# Reading a minibinder interface, swap by swap

How does a helical binder grip a loop that offers so few side chains? The site on this target, a DUF5069 domain-containing protein, centers on a glycine-rich loop whose exposed backbone needs well-aimed hydrogen bonds, with nonpolar patches and charged residues close by. Every structure and binding change described here was predicted by computer, not measured.

Target sequence: MNWPAVMDALDLTKRPPRSPRELLPGLQLFMAARTVDKLRATLPGGNIGDYQITGFSSSLLNALGVAEGVLRKVIAEAASEEEVARWIREHTDPERYHEINAKLEGRTVGERLNDPEFLRRYPSARNLPPETSRLDHLVVDDAESFREGSI

Starting 94-residue minibinder: PKLDTDEDIVDYAVEILLDEKRAERFYNFLQEELKDERYDRREKNIILRLIYMVELVSDHEVSEEQIRKWLRKMLAQGAKPKVVKVLRKFAASQ

This is the structural model for those sequences.
Amino acid sequence: MNWPAVMDALDLTKRPPRSPRELLPGLQLFMAARTVDKLRATLPGGNIGDYQITGFSSSLLNALGVAEGVLRKVIAEAASEEEVARWIREHTDPERYHEINAKLEGRTVGERLNDPEFLRRYPSARNLPPETSRLDHLVVDDAESFREGSI
Amino acid sequence: PKLDTDEDIVDYAVEILLDEKRAERFYNFLQEELKDERYDRREKNIILRLIYMVELVSDHEVSEEQIRKWLRKMLAQGAKPKVVKVLRKFAASQ
Repeated sequence: MNWPAVMDALDLTKRPPRSPRELLPGLQLFMAARTVDKLRATLPGGNIGDYQITGFSSSLLNALGVAEGVLRKVIAEAASEEEVARWIREHTDPERYHEINAKLEGRTVGERLNDPEFLRRYPSARNLPPETSRLDHLVVDDAESFREGSI
Repeated sequence: PKLDTDEDIVDYAVEILLDEKRAERFYNFLQEELKDERYDRREKNIILRLIYMVELVSDHEVSEEQIRKWLRKMLAQGAKPKVVKVLRKFAASQ
């Protein structure tokens, strides 16, 4: 079996995963592209760095009823992202995607400002309007992580 | 095992991965290592990457050259101290 070049290229110590709002081709799911990037980084040849398959990625997989290990194997065997997106669409319920997206997007920074562990992990959250979607907060946090580690 | 150079490390790991019974024992060993709560997130991620490599080699016909490429890249990305520790600990447990 030839391993696709996609598996060999993804190093999340060099750049963040895609934005939570960025979509896989033909798949109307927030967090899906970002979750695929993180899973690719766990495969041989990748580097996930300090990222984890937790938080909104875990919430997405649970809402879809897809086991992390199953999706990782699908990604490892796929020749393209289109194949991954197709697999997800064929093994989940697309009628649920709008509800899933709304639920993810509706999570706000303000909901977590009284959680000391959240604030320790994401200190920049104090500086955002409390109504900011936590999906958008992840992009801010990504930018902070790579701006400080410019070497 | 001799684990002094990158190629020594790669050679030993390849021997494990290409031997079905040793790979199974290594897989089980890595799963137990992952339970150690003293490891930080980066250390746990390195152990997880080794686990996933064993799984892929077990499930697919992966060439020795491809395995060597994966291991060399992993060592070059800063995983070497942890990989060496894991391999030494595994070797001592055999």

At the start, the binder met the target through helix 3, helix 4 and the loop between them. Each variant was made from the best design so far, the incumbent, and compared with it.

## Variant 1: R41N

Were the binder to take on R41N, the predicted result would be weaker binding. On helix 3, the arginine had rested against target D50 and Q52 and hydrogen-bonded to the D50 backbone, despite the like charge of target R121 nearby. Asparagine may have lacked the reach, but its placement was uncertain. The starting design stayed.

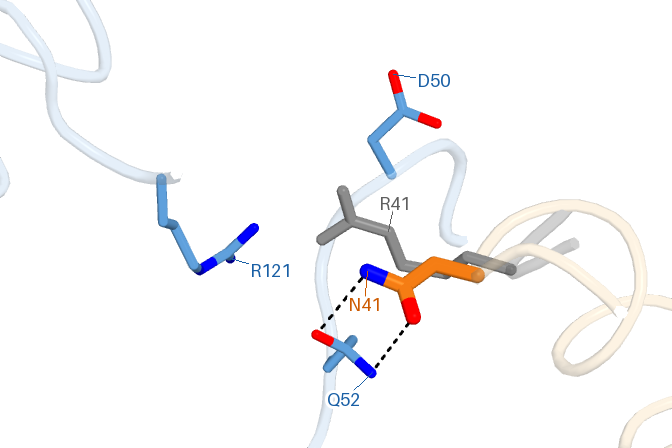
R41N near target D50, Q52 and R121, with the old side chain gray, the new one orange and target residues blue. These views use one predicted model apiece and draw its polar contacts as dashes; some don't hold up in repeat predictions, and the text doesn't count them.

## Variant 2: R42Y, R49Q, Q77L

I'd call R42Y with R49Q and Q77L a predicted loser for binding. Binder R42 had formed a salt bridge with target D50, while binder R49 and Q77 touched target N47. No reliable arrangement emerged, so the missing charge pair was only one possible cause.

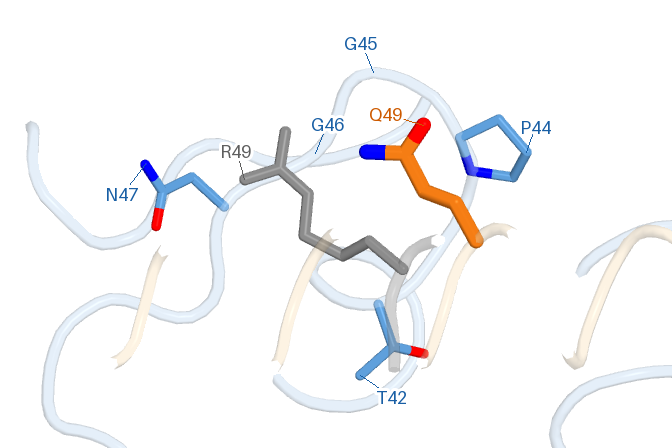
R49Q beside target G45, G46 and N47.

## Variant 3: N45Q, W70Y

Edited by N45Q and W70Y, the binder was expected to bind less strongly. Its N45 had hydrogen-bonded to the backbone of target G49 and Y51, and its W70, on helix 4, had covered target W3 and P44. A longer amide or a smaller ring could have spoiled the fit, though the new contacts were unresolved.

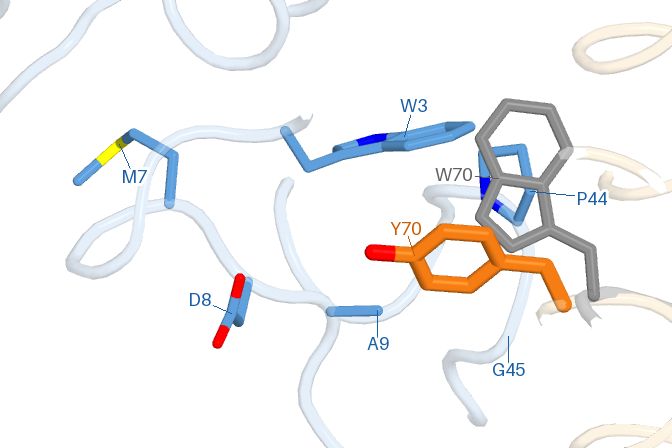
W70Y beside target W3, P44 and G45.

## Variant 4: R49A, D59E, Q66F

With R49A, D59E and Q66F, computed affinity was lower than the incumbent's. Alanine could not keep the arginine's hydrogen bond to the target G46 backbone. Binder D59 had only grazed target K73, and binder Q66 had leaned on target W3. Without a dependable complex, blame could not be assigned.

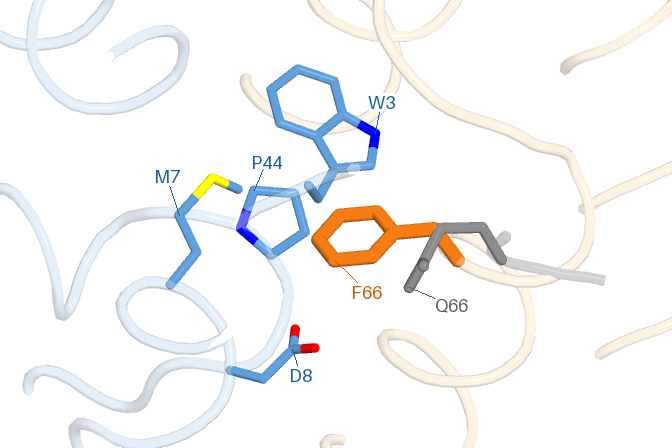
Q66F, overlaid on the incumbent's pose, near target W3 and P44.

## Variant 5: R42Q, N45I, Q77K

When R42Q, N45I and Q77K were modeled, the complex was destabilized, and its geometry was unclear. Glutamine lacked the charge that had paired with target D50, and an isoleucine side chain could not hydrogen-bond to the target backbone. Either loss might have mattered, as might the lysine.

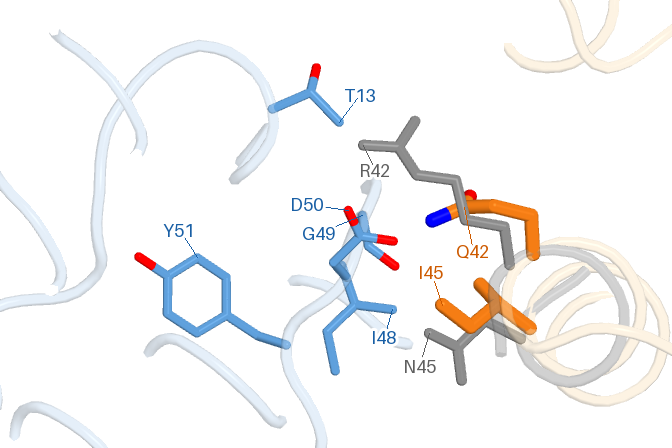
N45I and R42Q, overlaid on the incumbent's pose, near target I48, G49, D50 and Y51.

## Variant 6: Y52D

Engineered into the incumbent, Y52D loosened predicted binding. This helix 3 tyrosine had lain against target T42 and R72, hydrogen-bonding to the latter. Aspartate might seem a natural partner for arginine, yet no convincing fit appeared. Perhaps the position needed nonpolar surface more than charge.

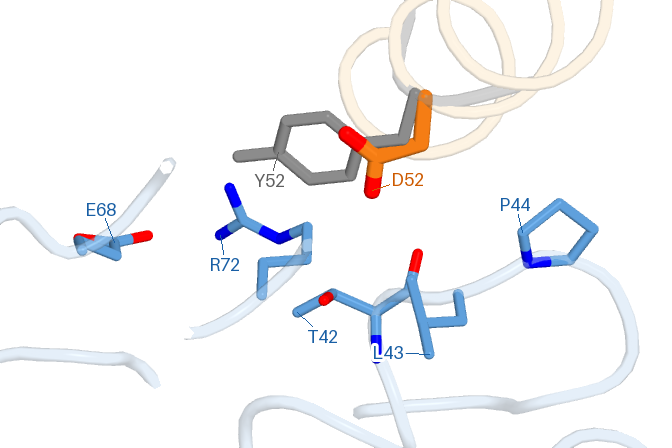
Y52D, overlaid on the incumbent's pose, near target T42, E68 and R72.

## Variant 7: N45H, Y52S, Q66E

Were the binder to adopt N45H, Y52S and Q66E, binding would be expected to suffer. Histidine replaced the amide that had held the target backbone, serine offered little bulk to target T42, and glutamate put a charge by target W3. All were plausible costs, but the binder could not be placed reliably.

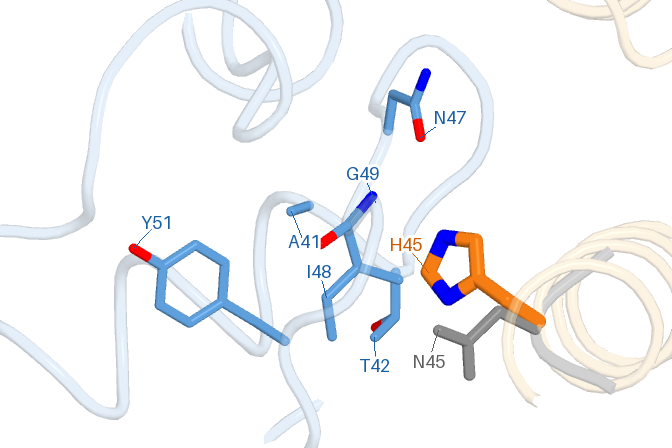
N45H, overlaid on the incumbent's pose, near target I48, G49 and Y51.

## Variant 8: R41K, N45F

I'd call R41K plus N45F a loser for modeled binding. Both original side chains had hydrogen-bonded to the target loop's backbone. Lysine kept the charge but not arginine's shape, and phenylalanine had no polar group. Those bonds probably suffered, although no trustworthy structure confirmed it.

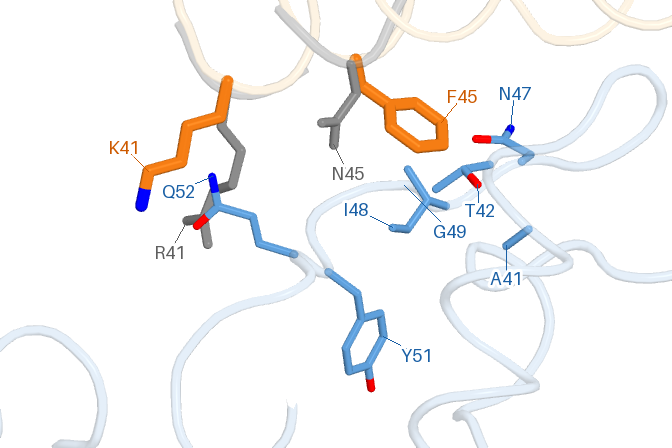
N45F and R41K, overlaid on the incumbent's pose, near target G49, Y51 and Q52.

## Variant 9: W70L

Edited by W70L alone, the binder was predicted to hold the target less strongly. Its position became uncertain, but the result suggested that being nonpolar was not enough here: leucine probably could not replace the broad ring that had covered target W3 and P44.

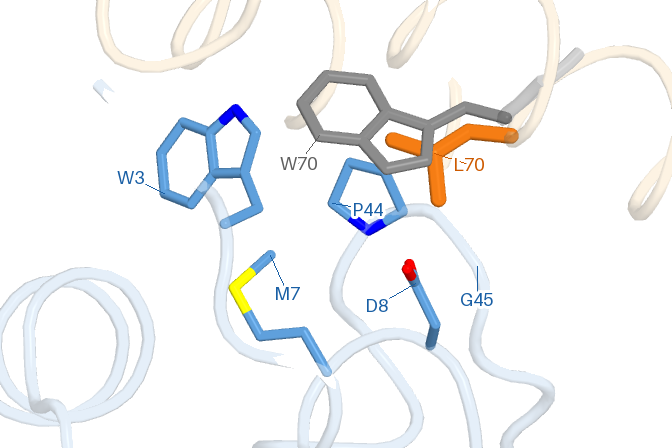
W70L, overlaid on the incumbent's pose, near target W3, P44 and G45.

## Variant 10: R41F, R49S

The predicted affinity of the R41F and R49S variant fell below that of the incumbent, still the starting design. The arginines had reached the backbone of target D50 and G46, respectively. Phenylalanine could not make such a bond and serine was probably too short, though no clear binding mode emerged.

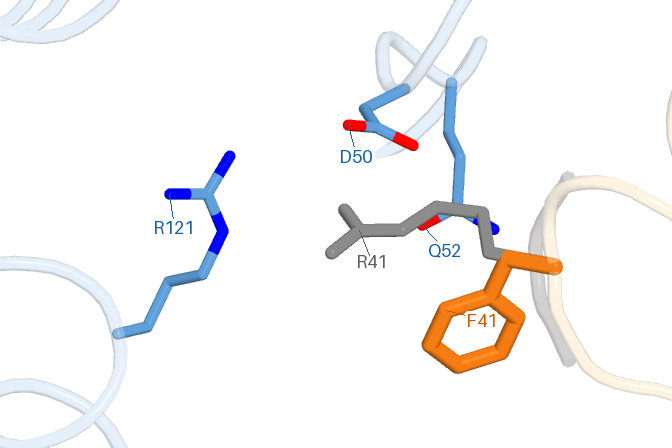
R41F, overlaid on the incumbent's pose, near target D50, Q52 and R121.

## Variant 11: R41N, H60Y

When R41N and H60Y were modeled together, the complex was stabilized, and this variant became the incumbent. In the binder's loop, H60 had touched target M1, W3 and E77. Tyrosine spread along target M1 through P4 and hydrogen-bonded to E77. Binder N41 gained a hydrogen bond to target Q52, and binder Y52 to target E68, while binder M53 left target P44.

Since R41N alone had hurt, H60Y made the difference in this background, perhaps through its larger ring and hydroxyl.

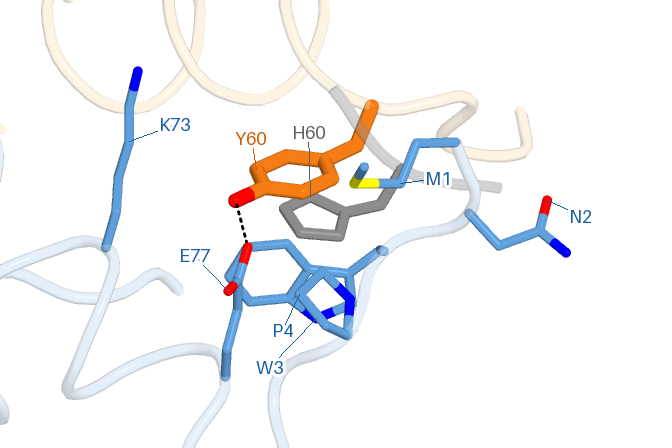
H60Y beside target M1, N2, W3, P4 and E77.

## Variant 12: Y52L, L56Q, D59I

Built into the new incumbent, Y52L, L56Q and D59I greatly loosened predicted binding. These helix 3 swaps removed the hydroxyl bonded to target E68 and R72, put a polar group by target W3 and P44, and deleted a salt bridge to target K73. The complex was poorly defined, and their effects could not be separated.

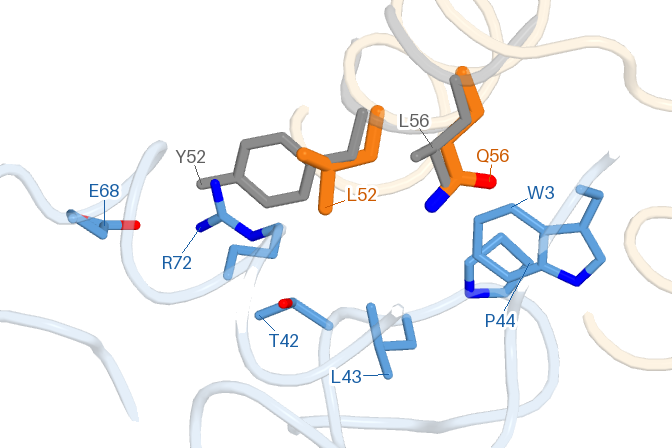
Y52L and L56Q, overlaid on the incumbent's pose, near target W3, P44, E68 and R72.

## Variant 13: L34F

Were the binder to take on L34F, the predicted result would be a large loss of binding. The leucine, on helix 2, had made no lasting contact with the target, and the variant had no dependable placement. The contacts did not explain this result.

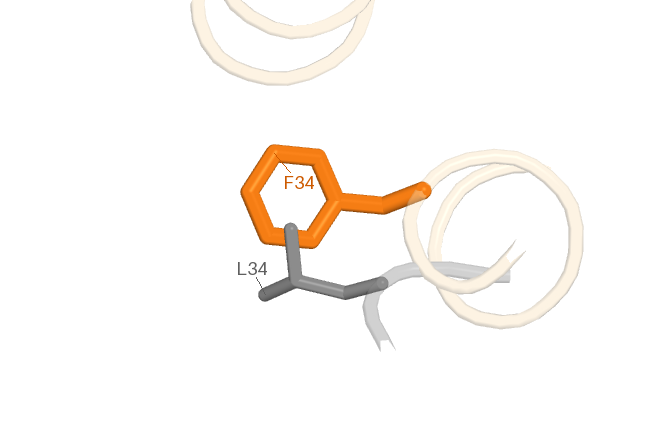
L34F, with no target residue close enough to be drawn.

## Variant 14: N41S

I'd call N41S a heavy loser for predicted binding. The asparagine had touched target D50 and Q52 and hydrogen-bonded to the latter. Serine may have been too short to do the same, though its contacts could not be established.

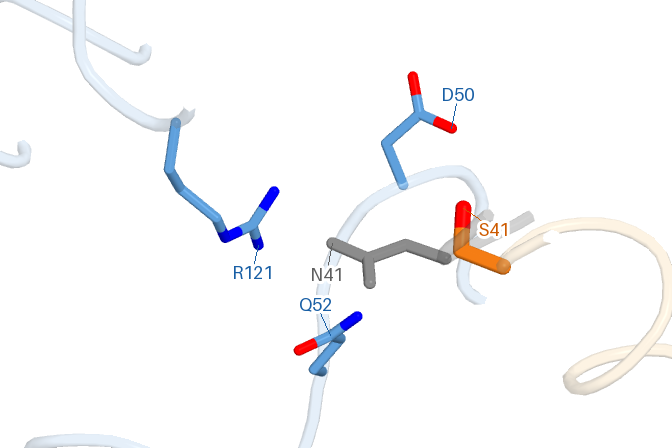
N41S near target D50, Q52 and R121.

## Variant 15: L34F, L56Y, S93A

Edited by L34F, L56Y and S93A, the binder was expected to bind more strongly, and all three swaps were carried forward. Binder L56 had touched target W3 and P44, whereas tyrosine lay against target L43 and P44. The binder shifted, its N41 releasing target Q52 and its N45 leaving target I48.

Neither binder F34 nor A93, on helix 5, kept contact with the target. That made the tyrosine a tempting explanation, but it was never isolated, and why L34F was now tolerated remained unclear.

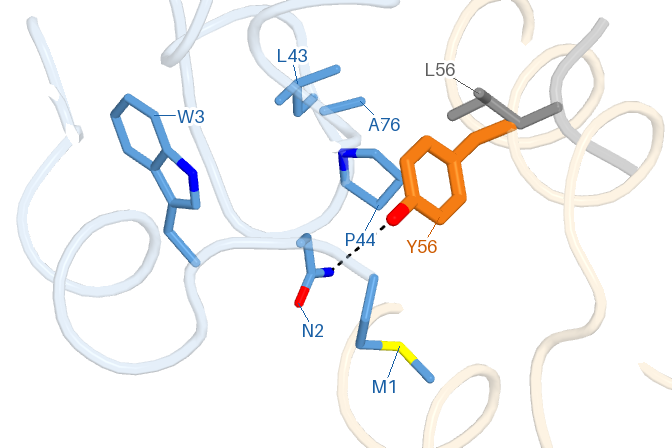
L56Y near target W3, L43 and P44.

## Variant 16: N45I, W70Y, K73R

With N45I, W70Y and K73R, computed affinity was far below the incumbent's. Binder N45 had hydrogen-bonded to target N47 and the G49 backbone. On helix 4, binder W70 had covered target P44 and G45, and binder K73 had bonded to the G45 backbone. No credible pose remained, possibly because the grip on the loop was disturbed from both helices.

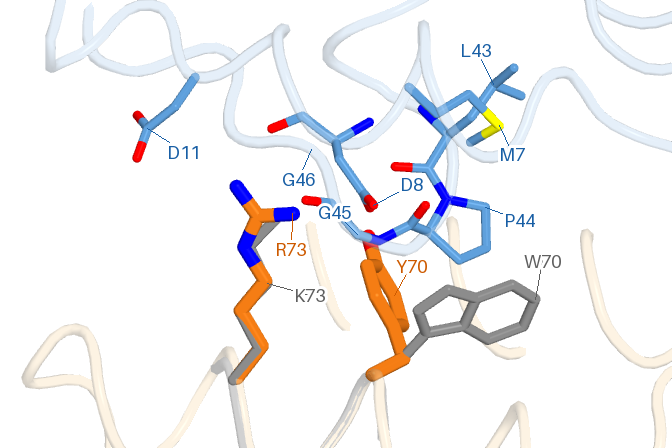
K73R and W70Y, overlaid on the incumbent's pose, near target P44, G45 and G46.

## Variant 17: E55D, Y60H, W70F

When E55D, Y60H and W70F were modeled, the complex was strongly destabilized. Binder D55 kept the salt bridge to target R72, and binder F70 still met target P44 and G45. Histidine, however, only brushed target E77, where tyrosine had hydrogen-bonded while also touching target A76. That was the most visible loss, though the other swaps may have contributed.

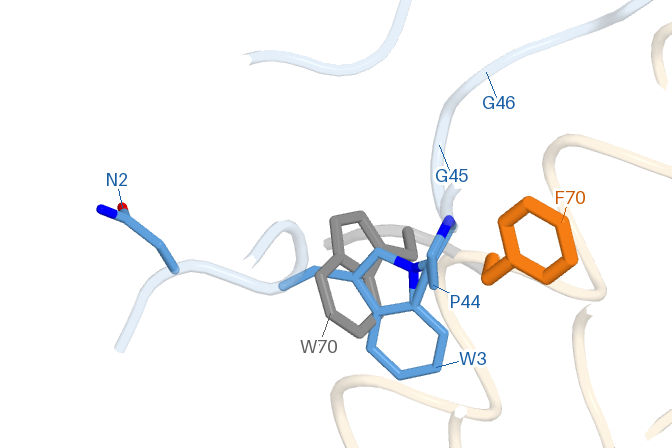
W70F beside target W3, P44 and G45.

## Variant 18: Y52V

Engineered into the incumbent, Y52V greatly tightened predicted binding and was kept. Valine retained the tyrosine's contacts with target T42 and R72 and added target L43. Binder N41 returned to target Q52, and binder N45 regained target I48 and the Y51 backbone, although binder D59 lost its salt bridge to target K73.

A compact nonpolar side chain may have let helix 3 seat better. Leucine had appeared here in a losing variant, but with other swaps and in an earlier design.

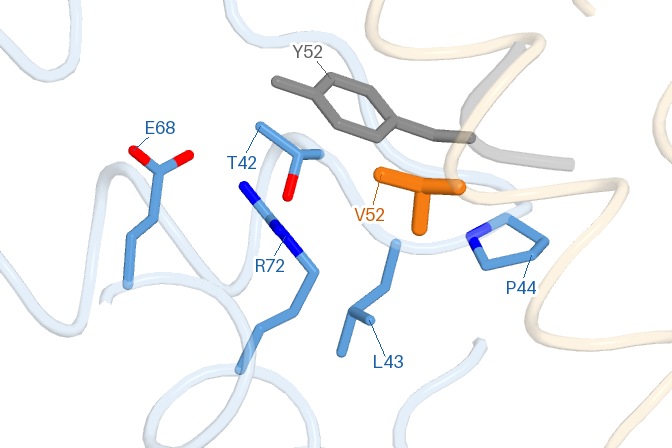
Y52V beside target T42, L43 and R72.

## What this target wants from a binder

The best design was variant 18, which carried L34F, R41N, Y52V, L56Y, H60Y and S93A. It had a confidently modeled interface and was predicted to bind far better than the start.

Final sequence: PKLDTDEDIVDYAVEILLDEKRAERFYNFLQEEFKDERYDNREKNIILRLIVMVEYVSDYEVSEEQIRKWLRKMLAQGAKPKVVKVLRKFAAAQ

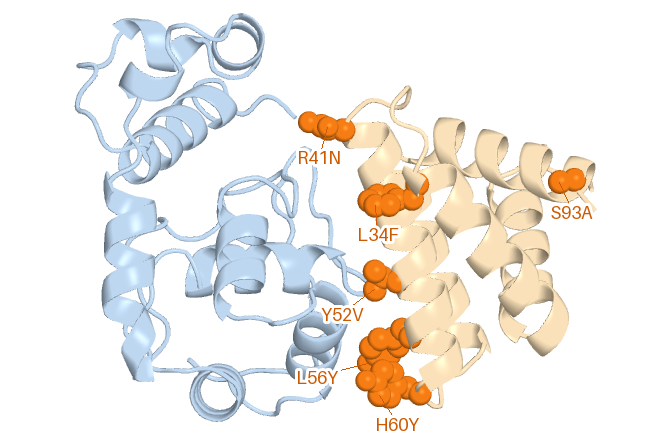
The final complex, with the target pale blue, the binder pale orange and side chains that differ from the start as orange spheres.

The predictions favored polar side chains that hydrogen-bond to the target loop: binder N45 to target Q52 and the G49 and Y51 backbone, binder R49 to target N47 and the G46 backbone, binder K73 to the target G45 backbone, and binder Q77 to target N47. These were only changed alongside other swaps, so their individual worth remained uncertain.

Around them, the predictions favored a compact valine at binder position 52 against target T42 and L43, tyrosine at 56 and tryptophan at 70 against target P44, and tyrosine at 60 reaching target E77. With that last tyrosine present, asparagine suited position 41. The predictions argued against aspartate at 52, leucine at 70 and serine at 41, and, more tentatively, against replacing binder N45 or R49.